The target is the phosphocarrier protein HPr from Desulfovibrionales: MDTQTNVSETQRQYLTRRVCVVNELGLHARPAARLAQEAQKFSSRILLKAGAQEVDAKSILDILTLAARNGCGLEIMASGEDAAQAVEHLARLFRTKFQEG

The starting nanobody, numbered sequentially along its chain, is: EVQLLESGGGEVQPGGSLRLSCAASGFTSGYSVESWYRQAPGKQREWVSTIISGGDTFYAESVKGRFTISRDNAKNTLYLQMSSLRAEDTAVYYCAKLVFPGGGIGDGGGPKFYWGQGTLVTVKP

Folding the sequences together gives this model.
Amino acid sequence: MDTQTNVSETQRQYLTRRVCVVNELGLHARPAARLAQEAQKFSSRILLKAGAQEVDAKSILDILTLAARNGCGLEIMASGEDAAQAVEHLARLFRTKFQEG
Amino acid sequence: EVQLLESGGGEVQPGGSLRLSCAASGFTSGYSVESWYRQAPGKQREWVSTIISGGDTFYAESVKGRFTISRDNAKNTLYLQMSSLRAEDTAVYYCAKLVFPGGGIGDGGGPKFYWGQGTLVTVKP
């Protein structure tokens, strides 16, 4: 098993990637807006999961409901034709602190 | 109590322009995130554009270059200037405001959401 955990039971075919919020101020409005904007470039359905909460990664207000602080672990979940590209692209945003924020 | 009221919707030809307004009442000053969302018949509501305190603006890819979000602080009014309208822009447009009451993201109590009732934009085929 690699470092990713795939849910294999009754779910859709989601690719998943674990990421961490490393922005000092957390996933606040500016990085949340950048995340939503970049997620909309992909046709896949994209979710962010924190614990039991899942939100639409293409909606800034949904992302902000996670209230993810610095140090918070999240899962990116994508399903669709471009899911692999989407997961890799969005994970890079997390690693680079959304370049603007 | 906070109330948001959209206006400016209507029918327009392809390539046309409209300006939507969202008048707010009951807001106090502070950190806030203001957005436009839209919902076409039979589809999920989707994010369109956001402006944050300080004036930074963000747009969905489908509207970038065609729509401009702005705010008039004196009138407490949010705008969406739409140009080069297309049939796929037909939707009910909603304004939304998110206020952080505790002064920080991730604090207990969470953010407070406010939504308007919507204004219909129809782009004729």

All structures and outcomes here are computed predictions, not measurements, and real binding may differ.

## Mutant 1: I52F, Y59G, G103D

Together, I52F, Y59G and G103D are predicted to strengthen binding, and this mutant becomes the template for further swaps. In CDR2, Ile52 only grazes HPr's Ala29 and Arg30, whereas Phe52 rests against Ala29, Ile60 and Leu64. The ring plausibly covers this nonpolar patch better, though its effect is not isolated. The binder's Gly59 keeps the backbone hydrogen bond to HPr's Gln37, and position 103 in CDR3 has no lasting contact either way.

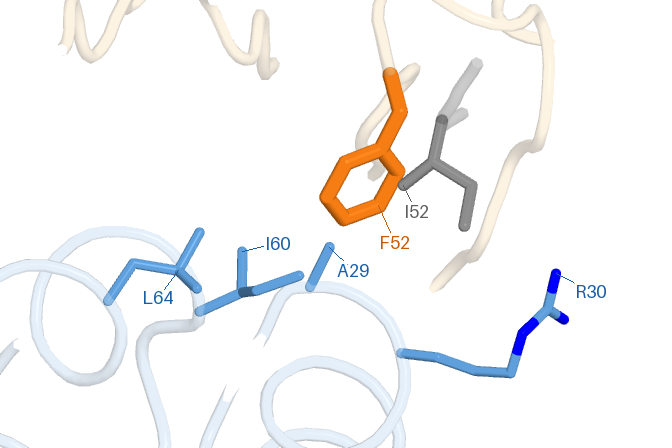
I52F, with the old side chain gray, the new one orange, and HPr's Ala29, Arg30, Ile60 and Leu64 blue. Throughout, dashed lines are the polar contacts of just the one model drawn; only those that persist from model to model count as bonds in the text.

## Mutant 2: D103G, F113L

With D103G and F113L in CDR3, the nanobody is more likely to bind, by the model, so both are kept. Phe113 lies against HPr's Leu61, Asp62 and Thr65; Leu113 retains only Leu61, a natural hydrophobic partner. Position 103 stays free, and the binder's Asp56 loses its salt bridge to HPr's Arg30. These contacts do not readily explain the gain.

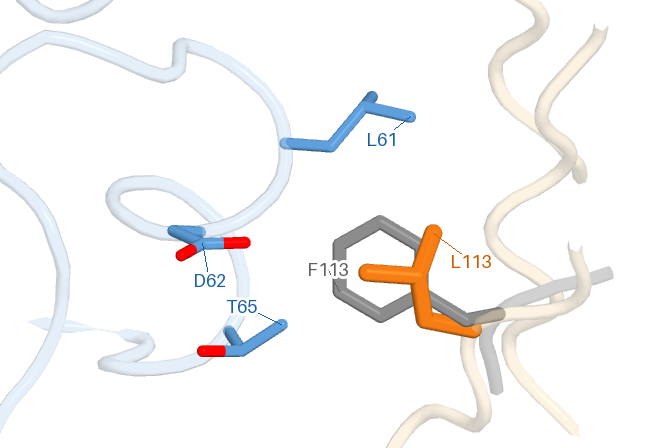
F113L beside HPr's Leu61, Asp62 and Thr65.

## Mutant 3: G108P

G108P is predicted to be tolerated, without clear benefit, and the template stays unchanged. Neither glycine nor proline at this CDR3 position holds a contact with HPr.

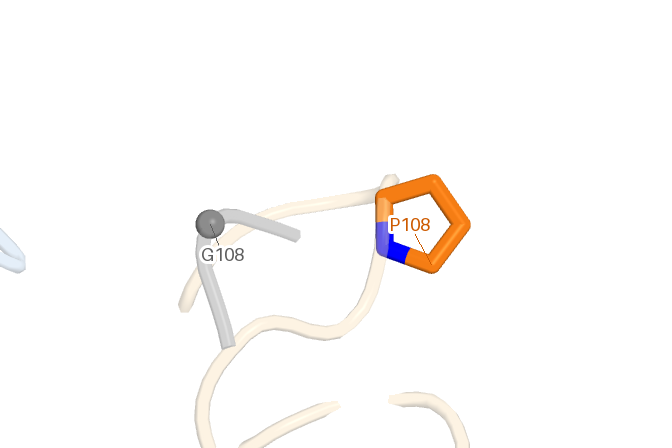
G108P, with the old binder overlaid on the new pose and no HPr residue near enough to draw.

## Mutant 4: L98D

L98D is predicted to be severely damaging and is dropped. Leu98 in CDR3 nestles against HPr's Leu61, Leu64 and Thr65, while the mutant cannot be placed reliably. Aspartate probably fails because it removes hydrophobic packing and brings a charge, which prefers water, up against leucines.

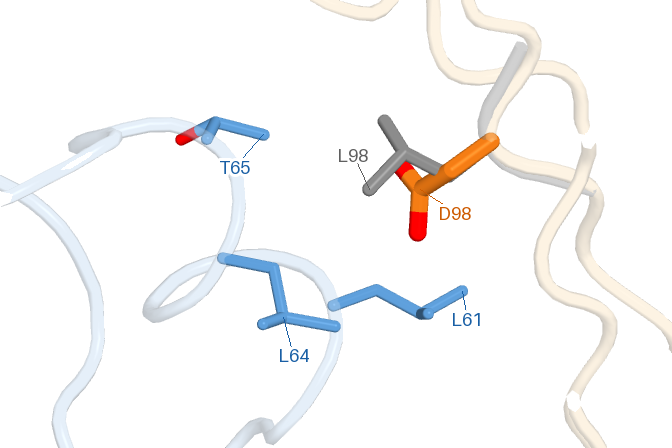
L98D overlaid on the template's pose, with HPr's Leu61, Leu64 and Thr65.

## Mutant 5: G110P

The G110P mutant is predicted to bind more tightly and becomes the template. Position 110 has no stable contact with HPr before or after. Proline restricts the backbone, so it may steady CDR3 in a useful shape.

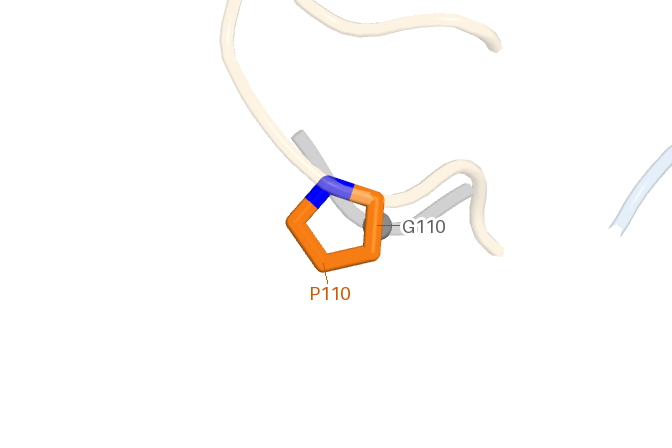
G110P, with no HPr residue close enough to show.

## Mutant 6: F52L, F58L, A96V

Combining F52L, F58L and A96V is predicted to weaken binding greatly, so the template stands. In CDR2, Phe52 covers HPr's Ala29, Ile60 and Leu64, and Phe58 covers its Arg30 and Ala33. The binder's Ala96 just reaches HPr's Leu61. No dependable complex emerges for the mutant; losing two broad rings is a plausible cause, but valine may contribute.

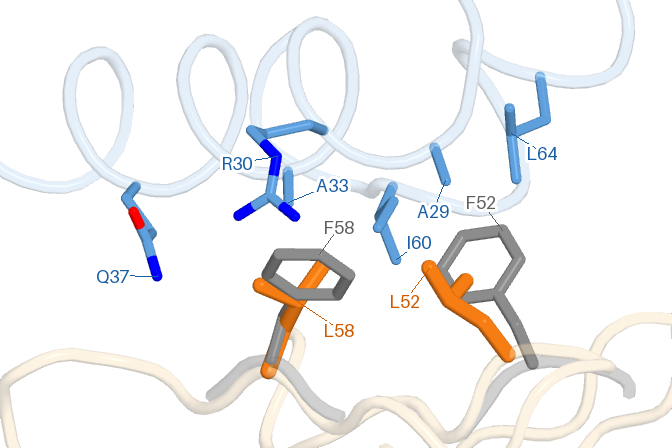
F58L and F52L on the template's pose, with HPr's Ala29, Arg30, Ala33, Gln37, Ile60 and Leu64.

## Mutant 7: G59Y, G103D, K112P

The mutant carrying G59Y, G103D and K112P is far inferior by the score and is set aside. In the template, Gly59 bonds through its backbone to HPr's Gln37, while Gly103 and Lys112 make no regular contact. The mutant's placement is uncertain, so contacts cannot identify the culprit.

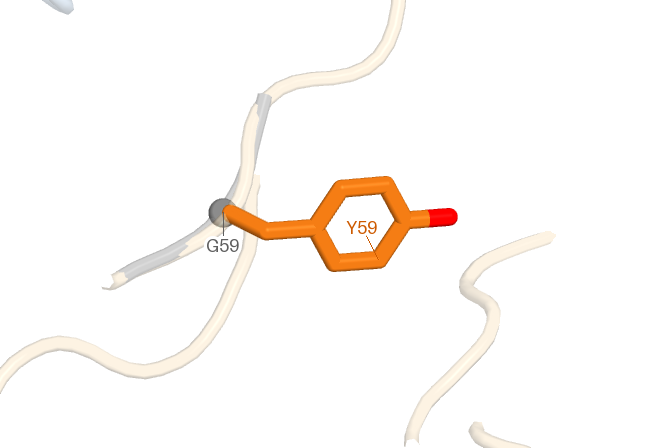
G59Y on the template's pose, with no HPr residue in drawing range.

## Mutant 8: P111L

P111L makes the nanobody less likely to bind, by the model, and is not kept. Pro111 in CDR3 sits against HPr's Thr65, whereas leucine only brushes Leu64 and Thr65. The fit may be looser, and a restored salt bridge from the binder's Asp56 to HPr's Arg30 does not compensate.

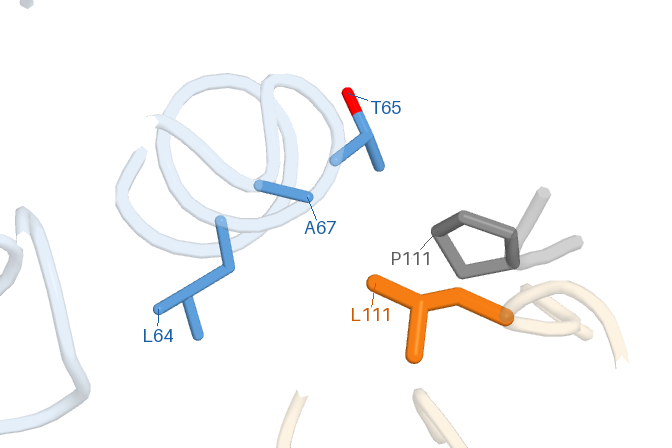
P111L near HPr's Leu64, Thr65 and Ala67.

## Mutant 9: T50S, D107S, P111S

T50S, D107S and P111S are jointly predicted to be advantageous, and all enter the template. Ser50 in CDR2 meets HPr's Ile60 as threonine does. In CDR3, position 107 has no steady partner before or after, and Ser111 eases away from HPr's Thr65. The gain may be indirect: the binder's Phe58 now reaches HPr's Ala29, and its Phe100 settles on HPr's Leu64.

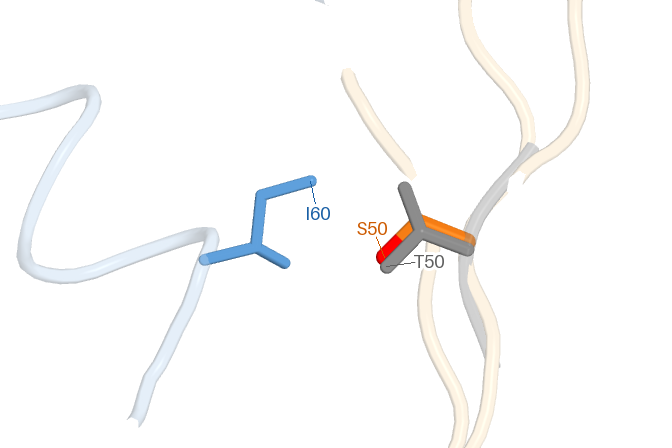
T50S next to HPr's Ile60.

## Mutant 10: G54D, G59Y, S111P

Introducing G54D, G59Y and S111P is predicted to weaken binding sharply, and none is retained. The template's Gly54 in CDR2 has no lasting contact, Gly59 bonds to HPr's Gln37, and Ser111 skims HPr's Thr65. The mutant has no trustworthy bound arrangement. Suspicion falls on G59Y, shared with mutant 7.

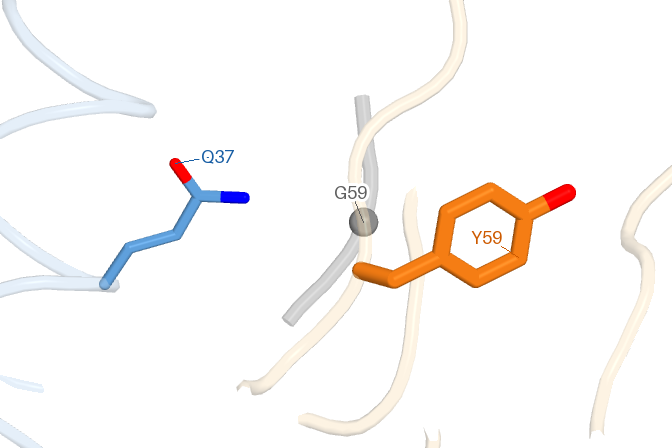
G59Y with HPr's Gln37.

## Mutant 11: G59Y, S111P

G59Y and S111P, without G54D, are far inferior by the score, leaving the template unchanged. Tyr59 preserves the backbone bond to HPr's Gln37, Pro111 lightly touches HPr's Leu64 and Thr65, and the binder's Phe100 leaves Leu64. Since earlier templates accommodate Pro111, tyrosine seems the likelier problem, perhaps through backbone shape, though neither swap is tested alone.

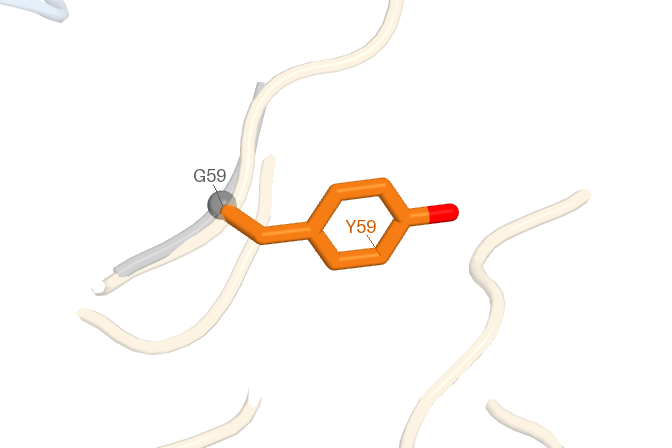
G59Y, with no HPr residue near enough to appear.

## Mutant 12: V33Y, F52V

With V33Y and F52V, the nanobody is predicted to bind much more weakly, and both are discarded. Tyr33 in CDR1 keeps valine's contacts with HPr's Leu61 and Leu64 and adds Ala29. Val52, however, gives up HPr's Ile60 and Leu64 and scarcely reaches Ala29. Losing the ring at 52 probably hurts, although bulk at 33 could too.

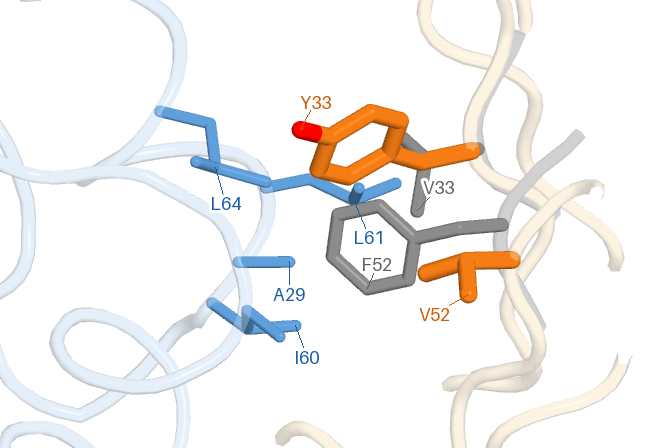
V33Y and F52V among HPr's Ala29, Ile60, Leu61 and Leu64.

## Mutant 13: F58W, A96F

The pair F58W and A96F is predicted to be highly damaging and is left out. The template's Phe58 lies over HPr's Ala29, Arg30 and Ala33, and its Ala96 grazes HPr's Leu61. Either larger side chain might crowd the interface, but there is no reliable complex to confirm this.

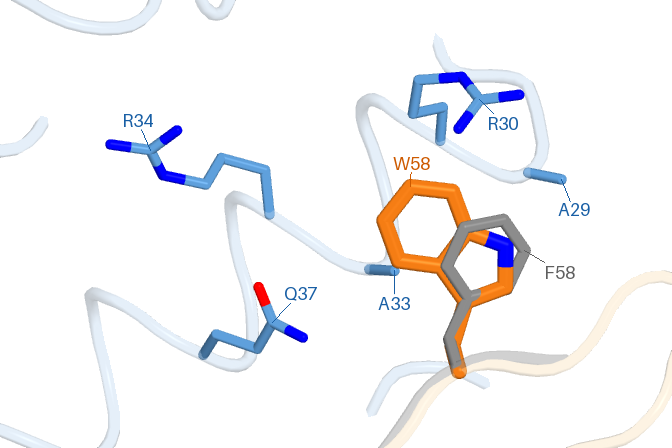
F58W on the template's pose, with HPr's Ala29, Arg30, Ala33, Arg34 and Gln37.

## Mutant 14: V33E, I105W

V33E with I105W leaves the nanobody far less likely to bind, by the model, so the template holds. Val33 presses on HPr's Leu61 and Leu64, while Ile105 in CDR3 brushes HPr's Ala29 and Leu64. The mutant finds no convincing position. Glutamate's charge probably suits those leucines poorly, and tryptophan's size may add to the trouble.

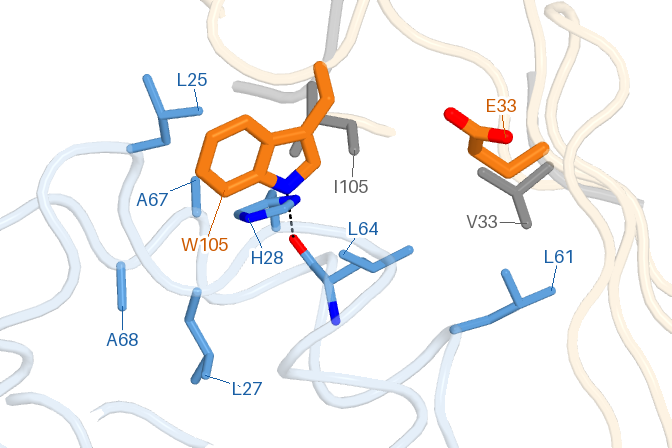
I105W and V33E, with HPr residues including Leu27, His28, Leu61, Leu64 and Ala67.

## Mutant 15: S50T, P110N, S111V

The combination of S50T, P110N and S111V is inferior by the score and is not adopted. Thr50 still meets HPr's Ile60, Asn110 stays unengaged, and Val111 sits more firmly on HPr's Thr65. The decline may reflect the binder's Phe100 slipping off HPr's Leu64, or a looser loop without Pro110.

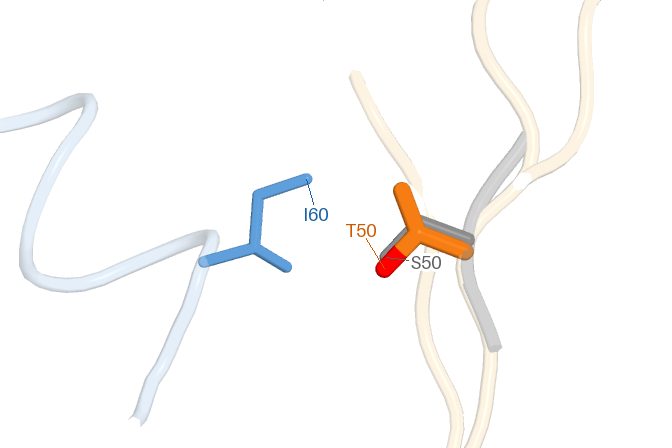
S50T beside HPr's Ile60.

## Mutant 16: V33F, F100V

V33F and F100V are predicted to weaken binding greatly, and neither is kept. Phe33 holds HPr's Leu64 but trades Leu61 for Ala29, while Val100 loses phenylalanine's contact with HPr's Leu64. The binder's Ser50 and Phe58 also release HPr's Ile60 and Ala29, respectively, suggesting that relocating a ring disturbs the neighboring fit.

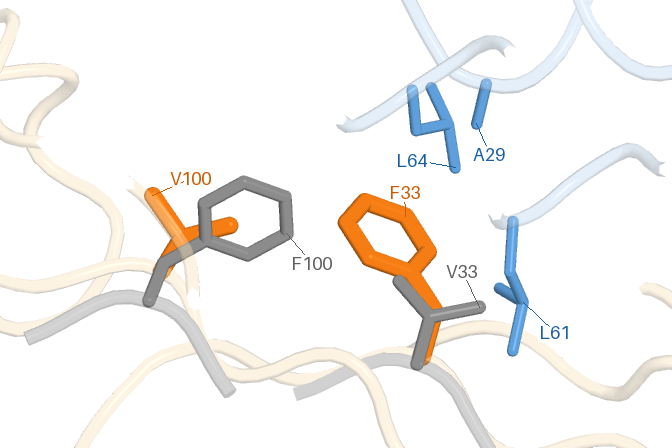
V33F and F100V with HPr's Ala29, Leu61 and Leu64.

## What HPr wants from a binder

The best design is mutant 9, which carries T50S, I52F, Y59G, D107S, G110P, P111S and F113L and is predicted to bind far more tightly than the start: EVQLLESGGGEVQPGGSLRLSCAASGFTSGYSVESWYRQAPGKQREWVSSIFSGGDTFGAESVKGRFTISRDNAKNTLYLQMSSLRAEDTAVYYCAKLVFPGGGIGSGGPSKLYWGQGTLVTVKP

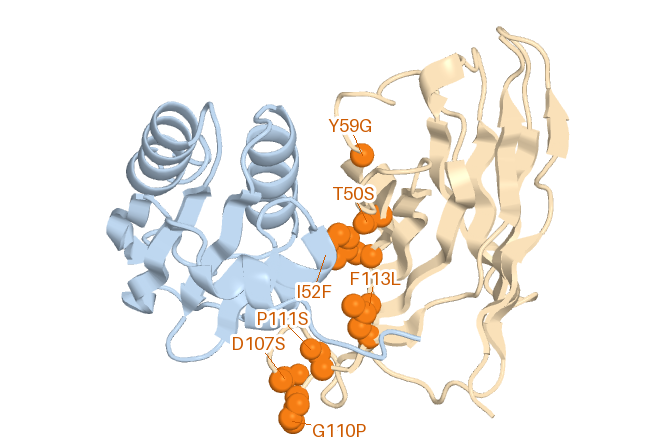
The final complex, with HPr pale blue, the nanobody pale orange, and side chains that differ from the start as orange spheres.

The predictions favor a close hydrophobic cover over HPr's Ile60, Leu61 and Leu64, extending to its Ala29 and Ala33. On the binder, that means aromatic rings at Trp47, Phe52, Phe58 and Phe100, aliphatic side chains at Val33, Leu98 and Leu113, and small residues at Ser35 and Ser50.

Hydrogen bonds complete the modelled interface. Framework Tyr37 bonds to HPr's Ser59 and the backbone of its Leu61, while backbone bonds link the binder's Trp47 and Gly59 to HPr's Gln40 and Gln37, respectively. Proline is favored at binder position 110 even without a steady contact.

In the binder, the predictions argue against aspartate at 98 and leucine at 111. Less certainly, because the swaps come in groups, they also disfavor charge or bulk at 33, larger residues at 96, tyrosine at 59, and replacing the phenylalanines at 52, 58 and 100.